# Reading a minibinder interface on a HigA antidote protein

An isoleucine in the target's N-terminal loop stands out at this site, surrounded by side chains from two helices of a 94-residue minibinder. The target is a bacterial addiction module antidote protein of the HigA family.

Target sequence: MKNKIAPVHPGEILLEEFLKPMEITQYKLAKDLGLPLSRINQIVLSNRAITASTALLLSKYFNLSEEFWLNLQNRYDLETAKDKMKGQLETIRTATQAA

Starting binder: MKEPLNRKSVEKKRKELKEGWKEFEESYQDQWRNLMEQRDDLKKGGSSPKKVEEIFQRMKKRFEKRARKAYRKLLKFEKELKRLERELKEKEKQ

Nothing here has been assayed; structures and binding effects alike are computed.

That isoleucine is Ile5. Binder helix 1 runs from it toward target Arg75 and Phe68, while helix 2 passes the target's acidic Glu16 and Glu17. Each variant edits the template, meaning the best binder so far, and is compared with it.

## 1. N34F

With N34F, the modelled interface is probably on a par with the template's. In helix 1, Asn34 hydrogen-bonds to target Arg75 and lies against it. Phenylalanine loses the bond but also reaches target Asn71 and Leu72, apparently an even trade. Asn34 stays.

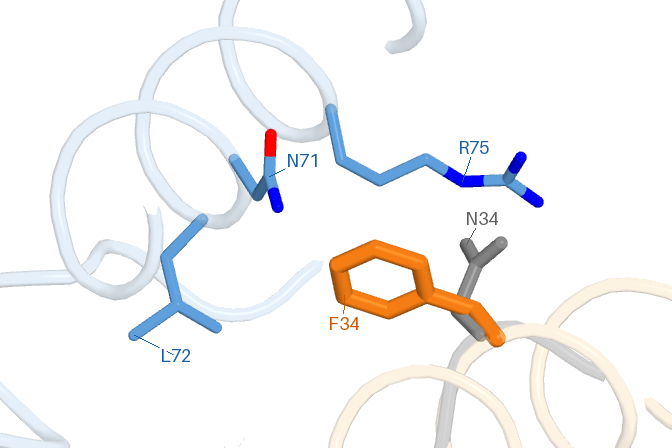
N34F beside target Asn71, Leu72 and Arg75, with the old side chain gray, the new one orange and target residues blue. Throughout, dashed lines are the polar contacts of just the one model drawn; the discussion ignores those that don't recur across predictions.

## 2. Y28W, Q31W, G45T

The variant with Y28W, Q31W and G45T ranks far below the template for predicted binding and is dropped. In the template, Tyr28 and Gln31 flank target Ile5, Gln31 bonds to the target backbone, and loop residue Gly45 grazes target residues 63 to 65. The variant cannot be placed reliably, so crowding by the tryptophans is only a guess.

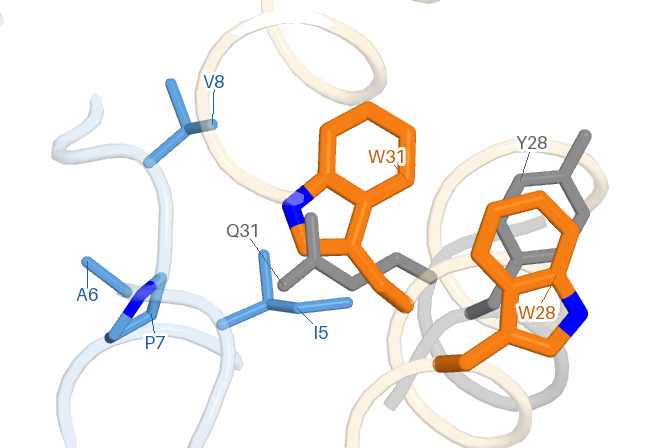
Q31W and Y28W with target Ile5, Ala6, Pro7 and Val8.

## 3. D30T

D30T is predicted to favor binding and is carried forward. Asp30, on helix 1, holds a negative charge near target Glu79; threonine hardly reaches that residue and probably helps by removing the repulsion. Binder Gln31 and Asn34 now hydrogen-bond to the same glutamate, giving up bonds to the target backbone and Arg75, and binder Arg66 pairs with target Glu12.

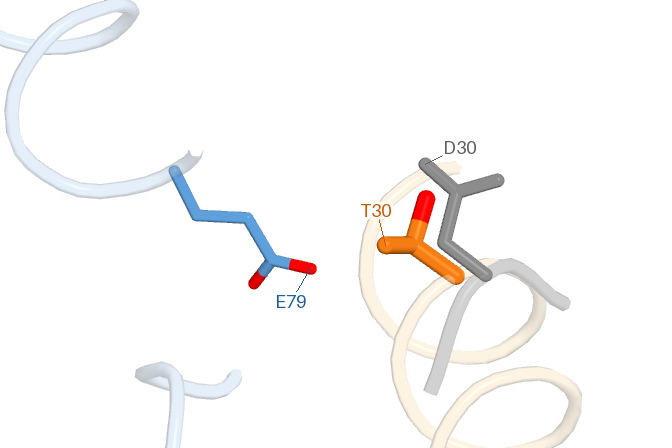
D30T next to target Glu79.

## 4. S27E

Carrying S27E, the binder is expected to engage the target less readily, so Ser27 stays. Both residues lie against target Lys4 and Ile5 and bond to the latter's backbone. However, binder Gln31 and Asn34 lose their bonds to target Glu79, which may outweigh a new salt bridge from binder Glu23 to target Lys86.

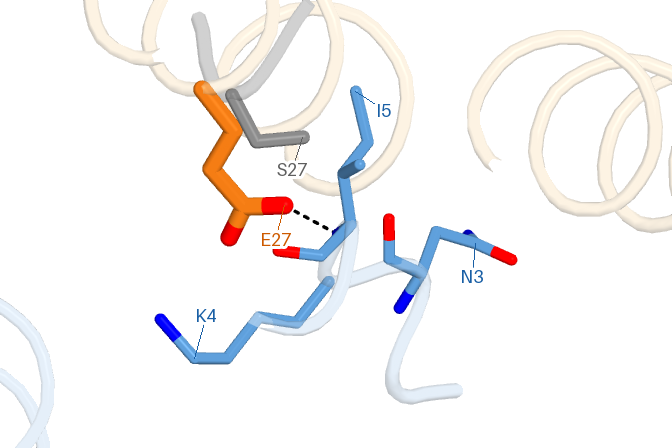
S27E with target Asn3, Lys4 and Ile5.

## 5. Q38T

Computed affinity increases following Q38T, which joins the template. Gln38 rests on target Leu72. Threonine keeps that contact, adds target Phe68 and hydrogen-bonds to target Arg75, while binder Asp41 gains a salt bridge to that arginine. A methyl and a hydroxyl seem well suited to this partly greasy, partly charged surface.

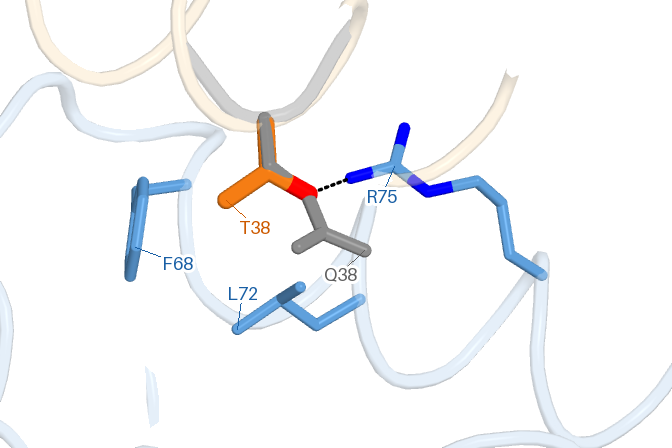
Q38T among target Phe68, Leu72 and Arg75.

## 6. Y28F

Given Y28F, binding is expected to be essentially unaltered, and Tyr28 stays. Either ring covers target Ile5, suggesting that the hydroxyl contributes little.

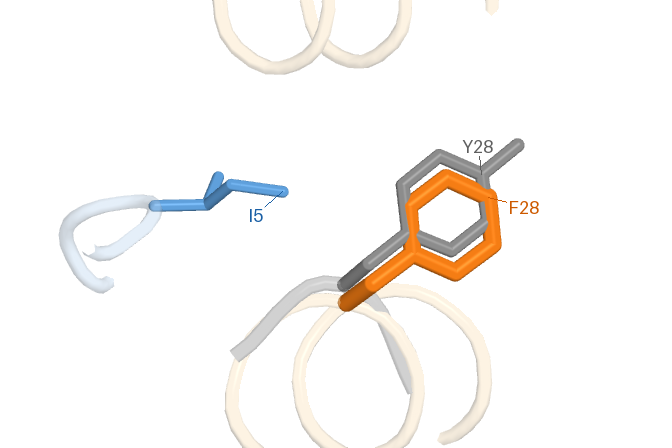
Y28F beside target Ile5.

## 7. E16R, E23K, R62Y

With E16R, E23K and R62Y, the modelled interface is likely worse, and the template stands. On helix 1, Arg16 settles against target Met1, but Lys23 brings a like charge near target Lys86. On helix 2, Arg62 had salt bridges to target Glu12, Glu16 and Glu17, whereas tyrosine engages only the first, through packing and a hydrogen bond. Either electrostatic change could be responsible.

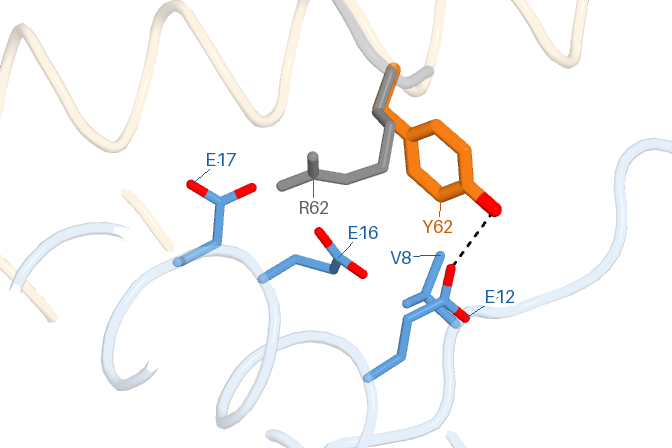
R62Y with target Val8, Glu12, Glu16 and Glu17.

## 8. G20V

The G20V variant ranks about level with the template for predicted binding and is not kept. Gly20 in helix 1 scarcely meets target Met1 and Asn3, while valine rests on both. Extra packing against a chain end may simply be worth little.

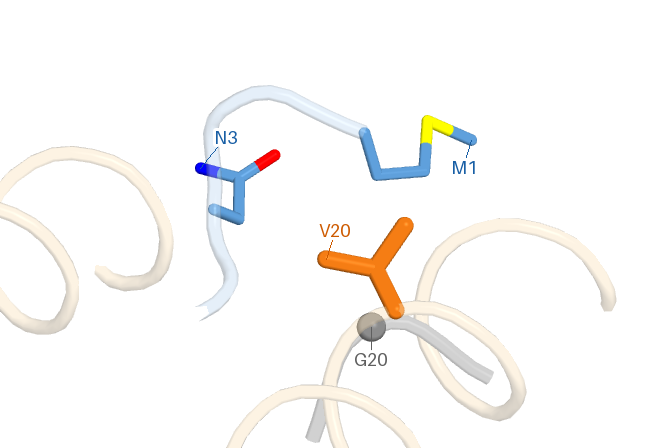
G20V near target Met1 and Asn3.

## 9. L42F

L42F is predicted to be unfavorable for binding, so Leu42 stays. Late in helix 1, leucine sits on target Phe68, and the larger ring also reaches target Ile13 and Phe18. Yet binder Thr38 loses target Phe68, binder Ile55 loses target Phe18, and the backbone bond from binder Gly46 to target Asn63 disappears. The ring seems to gain contact at its neighbors' expense.

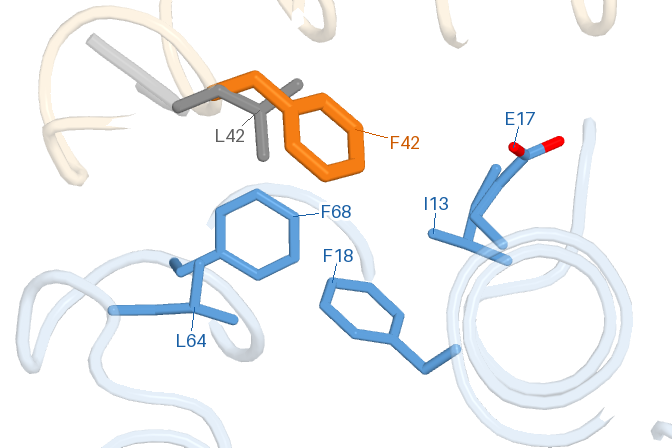
L42F with target Ile13, Glu17, Phe18, Leu64 and Phe68.

## 10. D41N, A70Q, L74G

With D41N, A70Q and L74G, the binder is expected to bind more readily, and all three enter the template. Asn41 stays on target Phe68 but gives up aspartate's links to target Asn71 and Arg75. On helix 2, Gly74 largely abandons leucine's packing on target Met1 and Asn3.

Where Ala70 made little contact, Gln70 lies against target Lys4 and Ile5 and forms a backbone hydrogen bond with target Asn3. Binder Glu23 also engages this loop. A closer hold there plausibly outweighs the losses, though no single edit can take the credit.

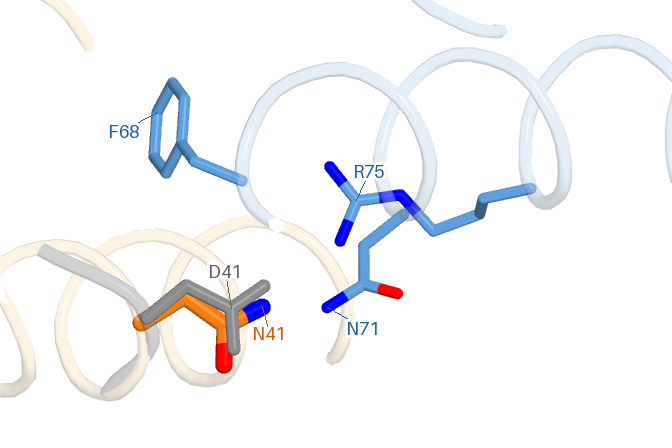
D41N with target Phe68, Asn71 and Arg75.

## 11. S27Q, T38D, R66N

Computed affinity falls sharply following S27Q, T38D and R66N, and none is kept. Gln27 trades serine's bond to the target Ile5 backbone for one to target Glu79. Asp38 forms a salt bridge with target Arg75 but loses threonine's contact with target Phe68. On helix 2, Asn66 lacks arginine's pairing with target Glu12. These losses may add up, but their shares cannot be separated.

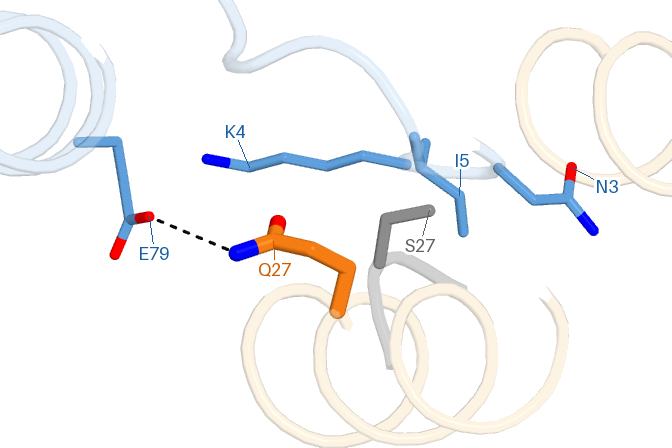
S27Q with target Asn3, Lys4, Ile5 and Glu79.

## 12. E23D

Given E23D, expected binding is about the same, and Glu23 stays. Glutamate lies along target Asn3 and Lys4 and bonds to the former's backbone; the shorter aspartate only brushes them. Those contacts appear dispensable, at least with the charge preserved.

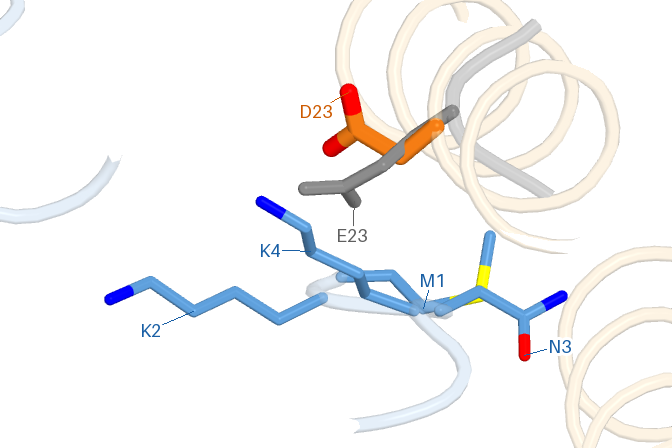
E23D alongside target Met1, Lys2, Asn3 and Lys4.

## 13. R62L

With R62L, the modelled interface is likely poorer than the template's, so Arg62 stays. Its salt bridges to target Glu16 and Glu17 vanish, and leucine makes only glancing contact with the acidic patch. Here position 62 changes alone, supporting the inference that a long, positive side chain matters.

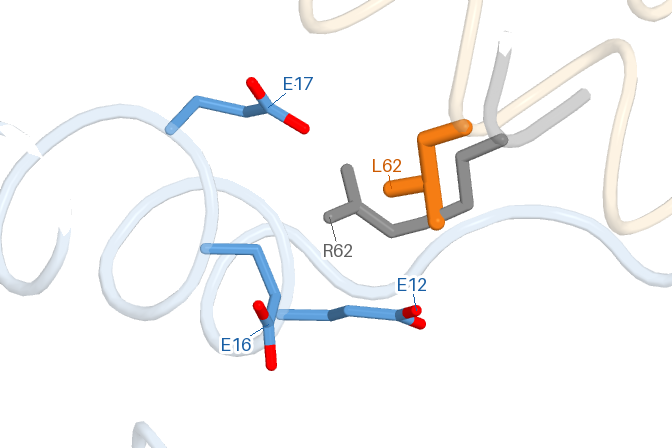
R62L facing target Glu12, Glu16 and Glu17.

## 14. T38E, L42K, R62N

The variant with T38E, L42K and R62N ranks much lower for predicted binding and is set aside. Glu38 bonds to target Asn71 in place of threonine's contacts with target Phe68 and Arg75, and Lys42 hardly meets the ring that leucine covered. Asn62 bonds to target Glu12 and touches target Ile13 and Glu17, but forms no salt bridges. Probably both the hydrophobic and acidic patches are less well served.

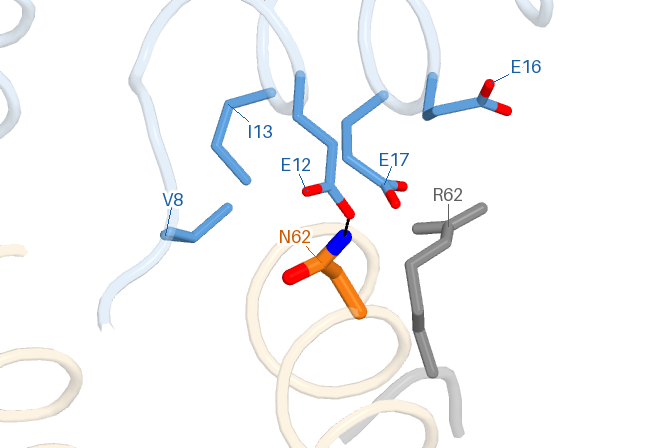
R62N with target Val8, Glu12, Ile13, Glu16 and Glu17.

## 15. K73Q

K73Q is predicted to be roughly neutral for binding and is not adopted. Lys73 on helix 2 hydrogen-bonds to the backbone of target Lys2, while glutamine finds no lasting partner. That peripheral bond seems to count for little.

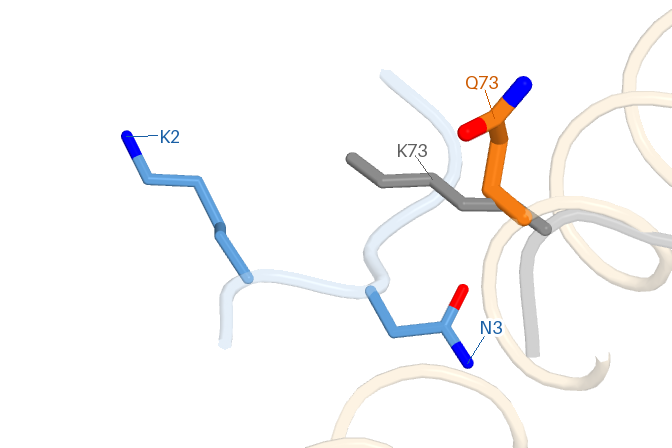
K73Q near target Lys2 and Asn3.

## 16. F24Y

Carrying F24Y, the binder is expected to bind much as before, and Phe24 stays. Both helix 1 residues lie against target Asn3 and Ile5 and keep a backbone bond to the former, so the hydroxyl adds nothing evident.

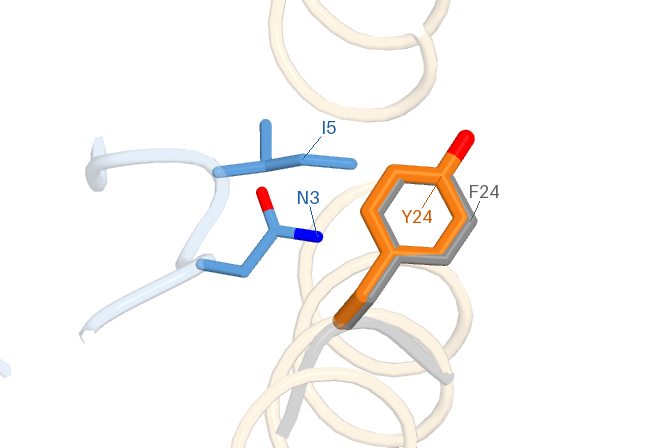
F24Y beside target Asn3 and Ile5.

## What the target wants

The best design is variant 10, carrying D30T, Q38T, D41N, A70Q and L74G. It ranks far above the start for predicted binding, with a confidently modelled interface.

Final binder: MKEPLNRKSVEKKRKELKEGWKEFEESYQTQWRNLMETRDNLKKGGSSPKKVEEIFQRMKKRFEKRARKQYRKGLKFEKELKRLERELKEKEKQ

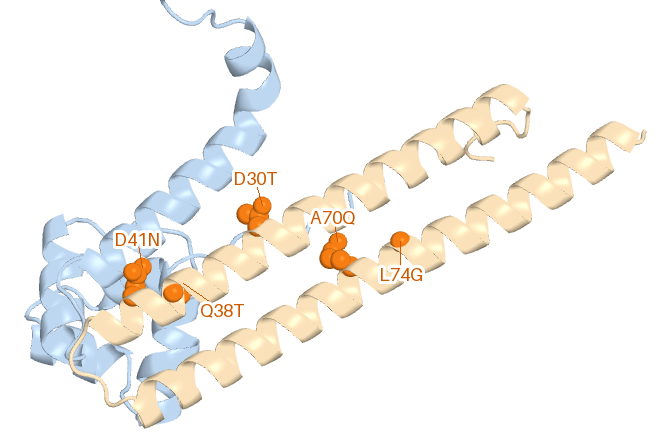
The final complex, with the target pale blue, the binder pale orange and side chains that differ from the start as orange spheres.

Around target Ile5, the predictions favor aromatic rings at binder positions 24, 28 and 63, together with Ser27, Gln31 and Gln70. Phenylalanine and tyrosine serve about equally at 24 and 28. At target Phe68 and Arg75, they favor a compact threonine at binder position 38 and leucine at 42. The target's Glu12, Glu16 and Glu17 are met by binder arginines at 58, 62 and 66, of which only 62 is tested alone. Opposite target Glu79, neutral threonine at binder position 30 is preferred to aspartate.

On the binder, the predictions argue against acids at 27 or 30, phenylalanine at 42 and losing Arg62. Acids at 38, lysine at 23 or 42, and tryptophans at 28 and 31 are also suspect, though seen only alongside other edits. Added contact alone does not reliably improve predicted binding, especially when neighboring residues lose their own hold.